# A nanobody against bacterial acylphosphatase

The nanobody covers a patch of bacterial acylphosphatase formed by a glycine-rich loop, the helix that follows it, and neighboring strands and loops.

Target: MNAGVKIVVTGVVTGVGFRWFVMRTAEKLGVTGKVRNRFNGSVEIEAEGKRNALEALVGEVRIGPRMASIRGVNVEWVPYEGKFKNFDVAF

Starting nanobody: QVQLQESGGGLVQAGGSLRLSCAASGNTSGLSEAGWYRQAPGKEREFVAGIFGGDTYYADSVKGRFTISRDNAKNTVYLQMNSLKPEDTAVYYCAAFDSGLQRDYWGQGTQVTVSS

The predicted pose of the binder on its target:
């Protein structure tokens, strides 16, 4: 069953390889989407794929890369729209 | 502030090679986290390769053909492009993140044209 998810990660999460960690994780899980830094220091993720794979992605995001200090992870489930061809790190 | 300047683009026959350079001026901390993107006419900009710390990342379409690398002494990131295909024709952009300012920076782009 395909789904979409929007994830917002707060804490010390920019400049620590978080976007690259997410991209590598998404590739392993076969999910599409994008991840970007925001001006307020948060990381935003939009992802689509199989529900099980997205749940695994959320789990990995809560762990993060070794240098991250995660304060919060907000998860919003959304309908699948088929709007991504791959998973990108967005600058 | 950081400024990024790409160079090394040009016209090359299929099967050939090019090396792109992205030179940073100003605060160089942004080059520890950098990437290459490309945009062909009528298409969305797409990820090509990225580098963070000692780790490198590649889009599936370029794995085994392209190599991203960094020379910290020269504040320069490179993209070595081998076995070029007409589908690689695009404007190539360098991007970097400045953690101090919490900002992404982009270069102006360099054209790569691969003829069959």
């Amino acid at each position: 069953m395909n789904a979409g998810v929007k994830i917002v990660v707060t804490g010390v999460v920019t400049g620590v390889g978080f976007r690259w960690f997410v991209m590598r994780t998404a590739e392993k899980l076969g999910v599409t989407g994008k991840v970007r830094n925001r001006f307020n220091g948060s990381v935003e993720i939009e992802a689509e794929g199989k529900r099980n794979a997205l749940e695994a992605l959320v789990g990995e995001v809560r762990i993060g890369p070794r240098m991250a200090s995660i304060r919060g992870v907000n998860v919003e489930w959304v309908p699948y729209e088929g709007k991504f061809k791959n998973f990108d790190v967005a600058f | 502030q950081v400024q990024l300047q790409e160079s090394g683009g040009g016209l090359v026959q299929a099967g050939g090679s090019l090396r792109l350079s992205c030179a940073a001026s100003g605060n160089t901390s942004g080059l520890s986290e950098a990437g290459w993107y490309r945009q062909a006419p009528g298409k969305e900009r797409e990820f090509v390769a990225g580098i963070f710390g000692g780790d490198t990342y590649y889009a599936d379409s370029v794995k085994g053909r392209f190599t991203i690398s960094r020379d910290n002494a020269k504040n320069t990131v490179y993209l070595q492009m081998n076995s070029l295909k007409p589908e690689d024709t695009a404007v190539y952009y360098c991007a970097a993140f400045d953690s101090g300012l919490q900002r992404d920076y982009w270069g102006q782009g360099t054209q790569v044209t691969v003829s069959s």

None of these binders has been made or tested; all structures and binding effects are computed. Numbering runs sequentially along each chain rather than following an antibody scheme. Each trial mutates the current lead, the best design up to that point.

## Trial 1: A95E and Q102N

Are A95E and Q102N, both in CDR3, likely to hurt the interaction? No, they are predicted to help, and this variant becomes the current lead.

Binder A95 rested against target F91, whereas E95 forms a salt bridge with target R19. N102 retains the hydrogen bond to target T14 and adds bonds to the backbone of R38 and F39. Pairing a carboxylate with arginine plausibly helps, though neither mutation is tested alone.

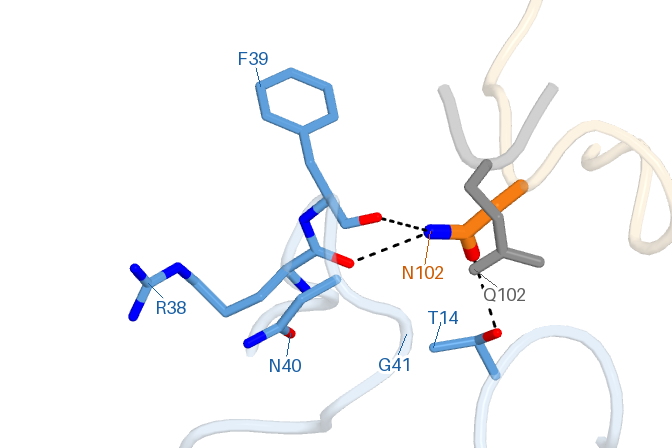
Q102N beside target T14 and R38 to G41, with the old side chain gray, the new one orange and target residues blue. Only one of the repeated predictions is pictured each time, with dashes for its possible hydrogen bonds; the description keeps to bonds found in a majority of the models.

## Trial 2: Y57N and N102T

Do Y57N in CDR2 and N102T damage the interface? Yes, predicted binding suffers badly.

Binder Y57 lay against target W20 and R24, which the smaller asparagine only grazes. T102 still reaches target F39 but loses the bonds to T14 and R38. Either loss could account for the decline.

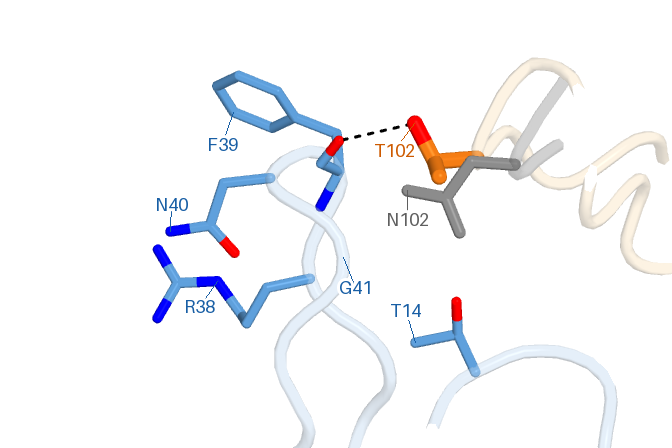
N102T near target T14, R38 and F39.

## Trial 3: S32E and G35R

Would one expect S32E with G35R, both in CDR1, to bind less well than the current lead? Yes, much weaker binding is anticipated.

Binder S32 hydrogen-bonded to the backbone of target G15, and binder G35 sat just within reach of target W20. The variant cannot be placed reliably, so its contacts are unknown. Crowding by the long, charged side chains is one possibility.

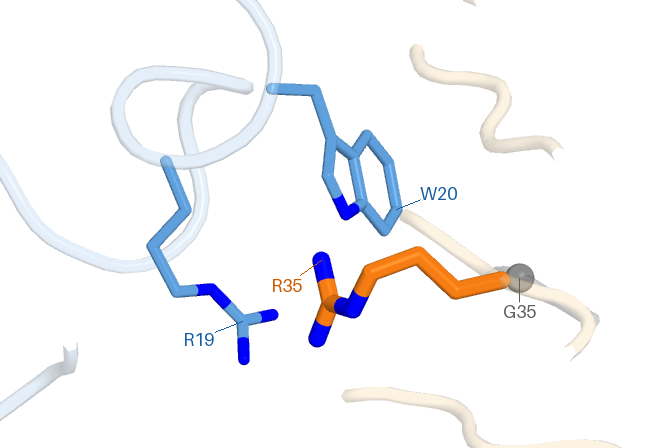
G35R near target R19 and W20, with the variant overlaid on the earlier pose.

## Trial 4: G35T and N102L

Is combining G35T with N102L likely to hurt? Yes, the predicted harm is large.

Binder T35 presses on target W20 more than glycine did, but binder E33 loses its contacts with target V16, G17 and W20. Leucine's side chain cannot hydrogen-bond, and L102 makes no lasting target contact. Both crowding and lost polar bonds may contribute.

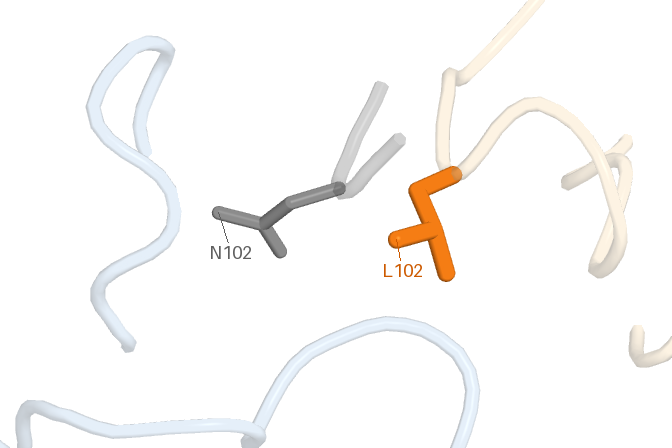
N102L, with the old binder overlaid on the new pose and no target residue close enough to draw.

## Trial 5: S29F and N102Q

Do S29F in CDR1 and N102Q damage the interface? No, they likely benefit binding, and both enter the current lead.

Neither serine nor phenylalanine at binder position 29 touches the target consistently. The restored Q102 gives up asparagine's backbone bonds but keeps the bond to target T14 and lies against T14, F39 and G41. Binder E95 also gains contact with target F91. Closer packing may help, though an indirect effect of F29 remains possible.

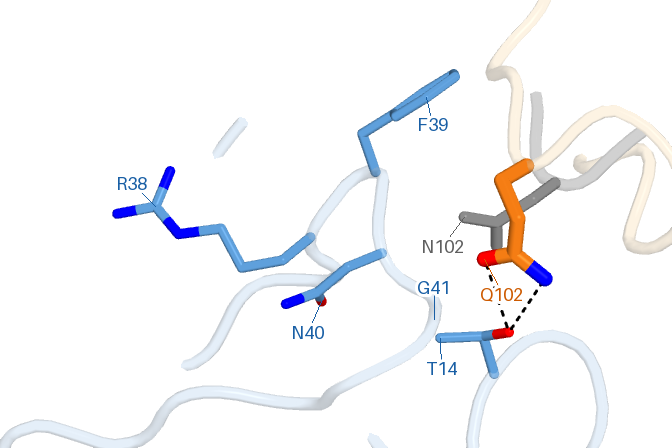
N102Q beside target T14, F39 and G41.

## Trial 6: T56S and Y57M

Should T56S with Y57M, both in CDR2, bind less well? Yes, weaker binding is anticipated.

Binder T56 only brushed target R24, while S56 bonds to it through its backbone. M57 meets target M23 and R24 but abandons tyrosine's contacts with W20 and F21. A flexible chain probably substitutes poorly for a ring among these aromatics.

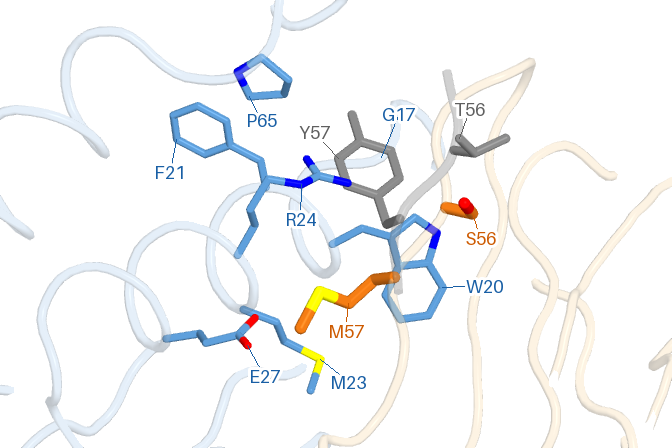
Y57M and T56S near target W20, F21, M23 and R24.

## Trial 7: A34T and D55G

Are A34T in CDR1 and D55G in CDR2 likely to hurt? No, the predicted interaction stays about the same, and the current lead stands.

Binder residue 34 skims target W20 as either alanine or threonine, and neither version of binder residue 55 engages the target steadily. Little seems to be at stake at either position in this design.

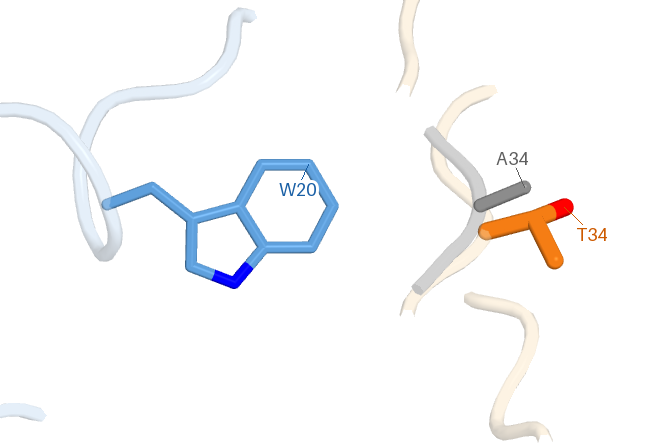
A34T near target W20.

## Trial 8: A34M and F52V

Does pairing A34M with F52V in CDR2 damage the interface? No, binding is predicted to improve, and both mutations are carried forward.

Binder M34, like alanine, hardly meets target W20. Binder F52 contacted target G15, V16 and M67; V52 keeps the latter two and exchanges G15 for W20. Nearby, binder G53 gains a backbone hydrogen bond to target R66, and binder D55 now meets that arginine too. The smaller hydrophobic residue may let CDR2 settle closer, but M34 could share the credit.

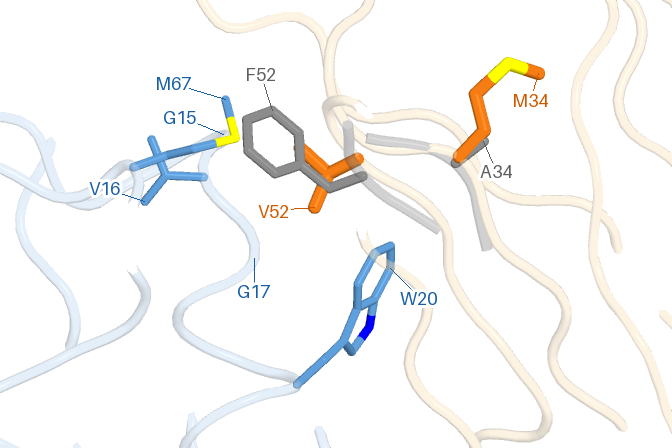
F52V and A34M near target G15, V16, W20 and M67.

## Trial 9: G35M and G53R

Would one anticipate weaker binding from G35M with G53R in CDR2? Yes, the prediction is far weaker.

Binder M35 makes only glancing contact with target R19 and W20, and binder Y37 loses its hydrogen bond to W20. R53 forfeits glycine's backbone bond to target R66 and merely brushes M67. Both glycines may occupy places where bulk is awkward.

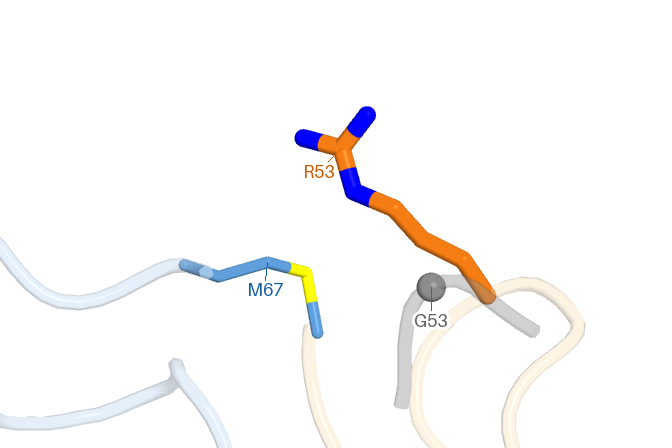
G53R near target M67.

## Trial 10: G35S and D55P

Are G35S and D55P likely to hurt the interaction? Yes, they are predicted to weaken it.

Binder S35 touches target W20 more firmly than glycine, yet binder Y37 again loses its bond there. Proline removes the salt bridge that binder D55 now makes with target R66, and binder G53 also releases R66. Its rigid ring may distort the loop.

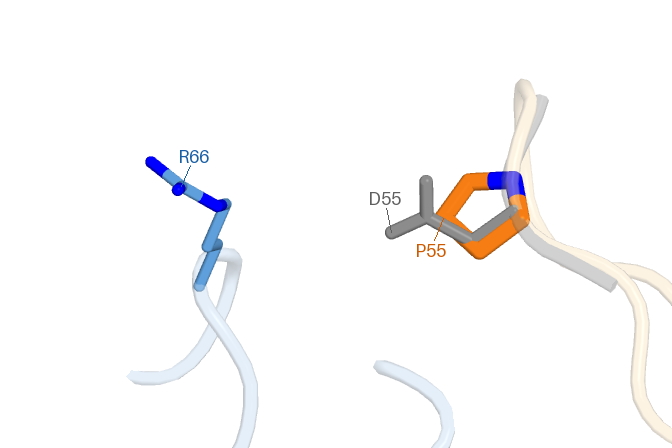
D55P near target R66.

## Trial 11: S99D and D104E

Do the CDR3 mutations S99D and D104E damage the interface? No, binding likely holds, and the current lead is unchanged.

Binder S99 grazed target T14 and G15; D99 contacts both and hydrogen-bonds to T14. E104 preserves aspartate's salt bridge with target R19 and contact with F91, suggesting that either acid serves. The extra bond brings no evident gain, perhaps because it replaces bonds to water.

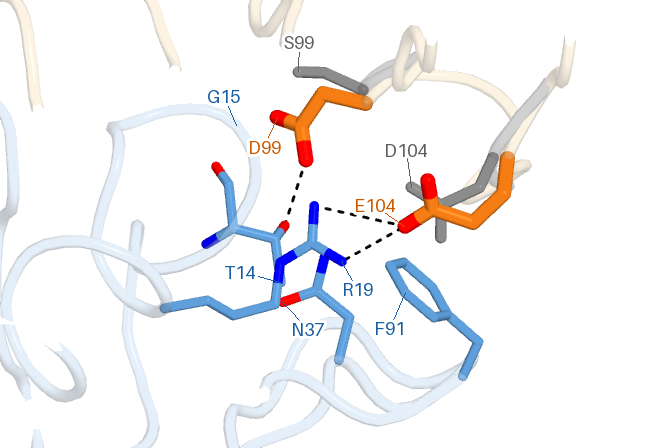
D104E and S99D near target T14, G15, R19 and F91.

## Trial 12: G50I and A59Q

Should G50I with A59Q, both in CDR2, bind less well? Yes, a drop is expected.

Binder I50 leans on target W20, which glycine scarcely reached, but binder V52 loses W20 and binder G53 loses target R66. Q59 gives up alanine's faint contact with target E27. Added bulk at position 50 may displace useful neighbors.

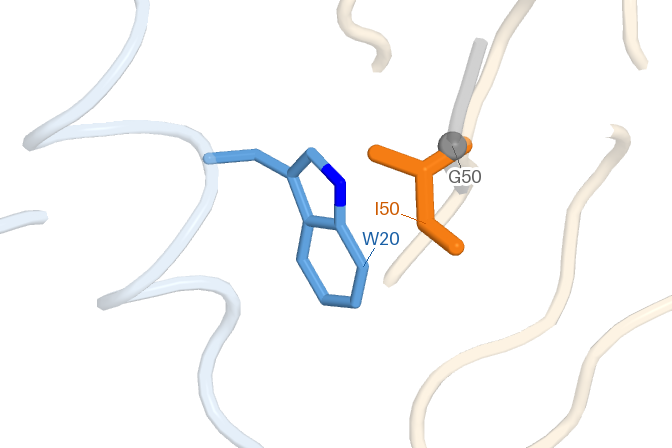
G50I beside target W20.

## Trial 13: G35V and Y57L

Is G35V with Y57L likely to hurt? Yes, severely, according to the prediction.

Binder V35 adds only marginal contact with target R19 to glycine's light touch on W20. L57 keeps target W20 and gains M23, but loses F21 and R24. Binder Y37 and F47 also lose their interactions with W20, suggesting a disturbed fit around the tryptophan.

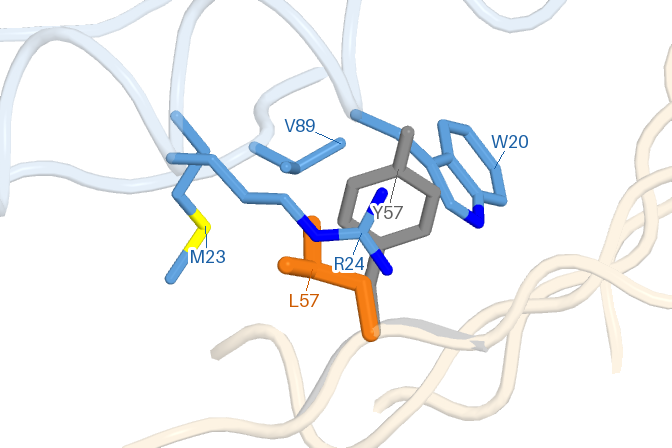
Y57L near target W20, M23 and R24, with the old binder overlaid on the new pose.

## Trial 14: S32G and G50R

Do S32G and G50R damage the interface? Yes, modelled binding falls sharply.

Removing binder S32's hydroxyl costs the bond to the backbone of target G15. Binder R50 covers more of target W20 than glycine did, but brings positive charge close to target R19. Repulsion, crowding and the missing bond could all matter.

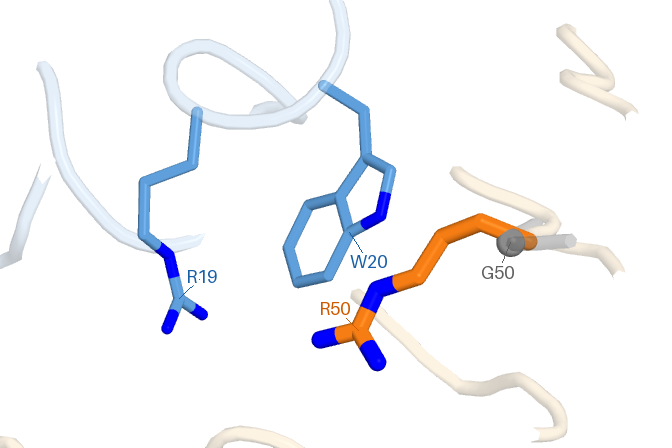
G50R beside target R19 and W20.

## Trial 15: Y57R and F97R

Would one expect Y57R with F97R in CDR3 to bind less well? Yes, far weaker binding is anticipated.

Binder R57 retains target W20 and R24 but loses F21, and its charge likely repels R24. Binder F97 lay across target T14, G15 and N37; R97 bonds to T14 but loses N37. Arginine seems a poor replacement for one or both rings.

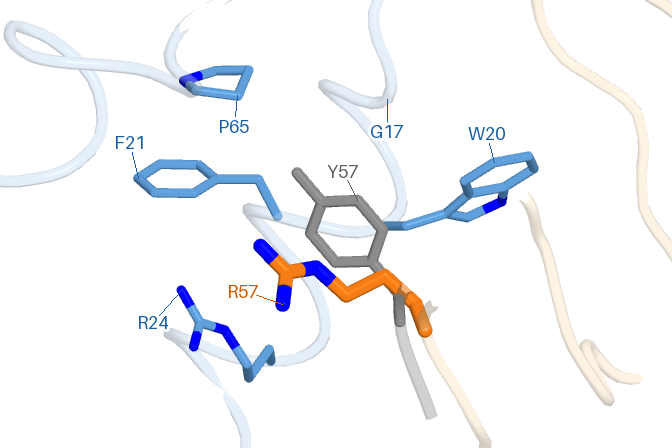
Y57R near target W20, F21 and R24.

## Trial 16: V52F and F97G

Are V52F and F97G likely to hurt? Yes, the predicted loss is large.

Binder F52 keeps valine's contacts and adds target G17, while CDR2 lets go of target R66. G97 leaves only a trace of phenylalanine's contact, at target G15. Because earlier leads carried F52, the missing ring at 97 is a reasonable suspect, though both mutations may contribute.

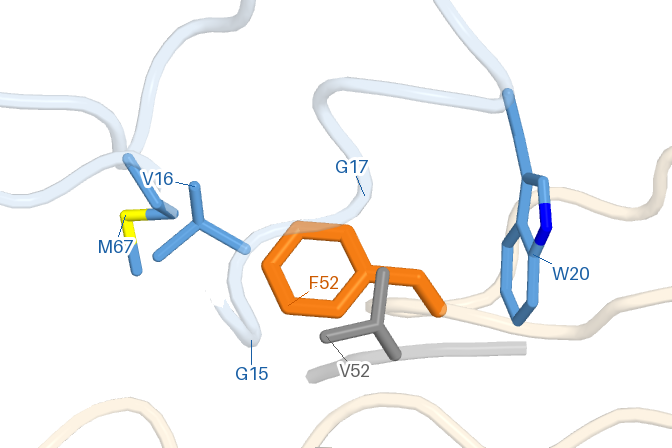
V52F near target V16, G17, W20 and M67.

## Trial 17: Y57V and F97I

Do Y57V and F97I damage the interface? Yes, binding likely suffers greatly.

Of the rings' former partners, binder V57 retains only target W20 and binder I97 only target G15. Binder Q102 also loses its bond to target T14. Hydrophobicity alone appears insufficient, probably because branched side chains lack an aromatic ring's broad face.

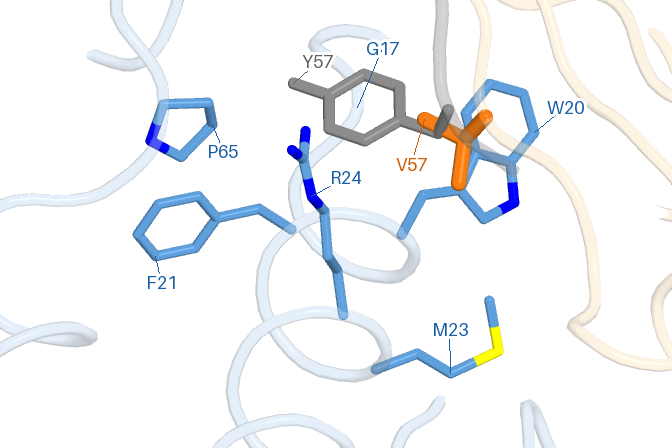
Y57V near target W20, F21 and R24.

## Trial 18: S32T and D55Q

Should S32T with D55Q bind less well? No, comparable binding is anticipated, so the current lead stays.

Binder T32 keeps a hydroxyl and the bond to the backbone of target G15. Q55 loses the salt bridge with target R66 and only grazes R24, while binder G53's bond to R66 also disappears. The R66 contacts therefore seem dispensable here.

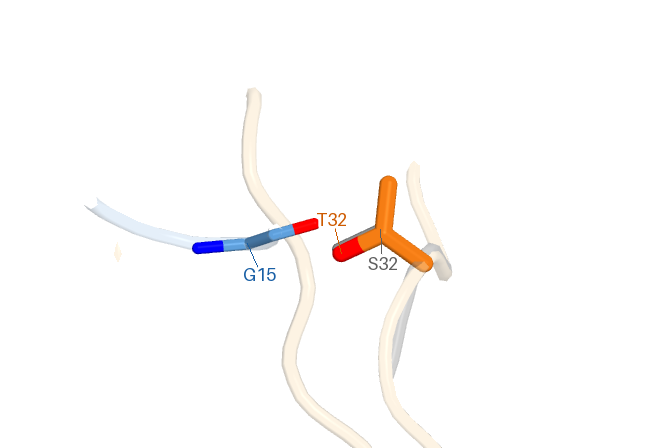
S32T beside target G15.

## The resulting design

The best design comes from trial 8 and carries S29F, A34M, F52V and A95E, with position 102 back at glutamine. It is predicted to bind far better than the starting nanobody, and its interface is modelled with confidence.

Final nanobody: QVQLQESGGGLVQAGGSLRLSCAASGNTFGLSEMGWYRQAPGKEREFVAGIVGGDTYYADSVKGRFTISRDNAKNTVYLQMNSLKPEDTAVYYCEAFDSGLQRDYWGQGTQVTVSS

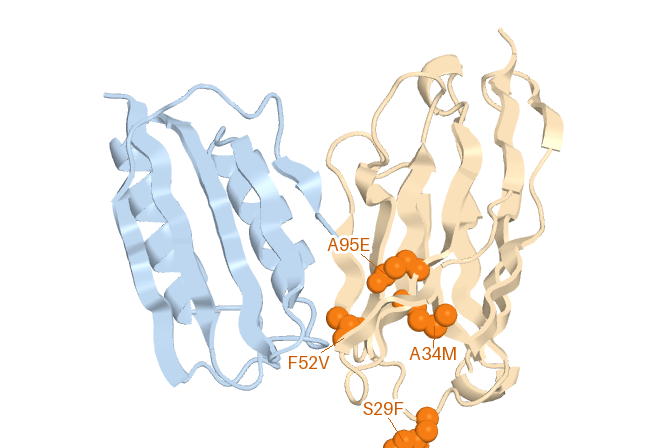
The whole final complex, with the target pale blue, the binder pale orange and side chains that differ from the start as orange spheres.

## What this target wants from a binder

The predictions favor acidic residues around target R19, supplied by binder E33, E95 and D104, with glutamate also acceptable at 104. Around target W20, they favor binder Y37, F47, a compact V52 and an aromatic Y57 that also reaches target F21 and R24. Binder Y37, D104 and W106 cover target F91.

Along the target's T14 to G17 loop, they favor a small hydroxyl side chain at binder position 32, phenylalanine at 97 and an amide at 102. Binder positions 34 and 55 appear more tolerant, although the variant with proline at 55 fares worse.

The predictions argue against enlarging binder G35 or G50, replacing Y57 or F97 with nonaromatic residues, or placing positive charge beside target R19 or R24. Because mutations come in pairs, these preferences are inferences, firmest at binder positions 35 and 57, where varied replacements consistently accompany weaker predicted binding.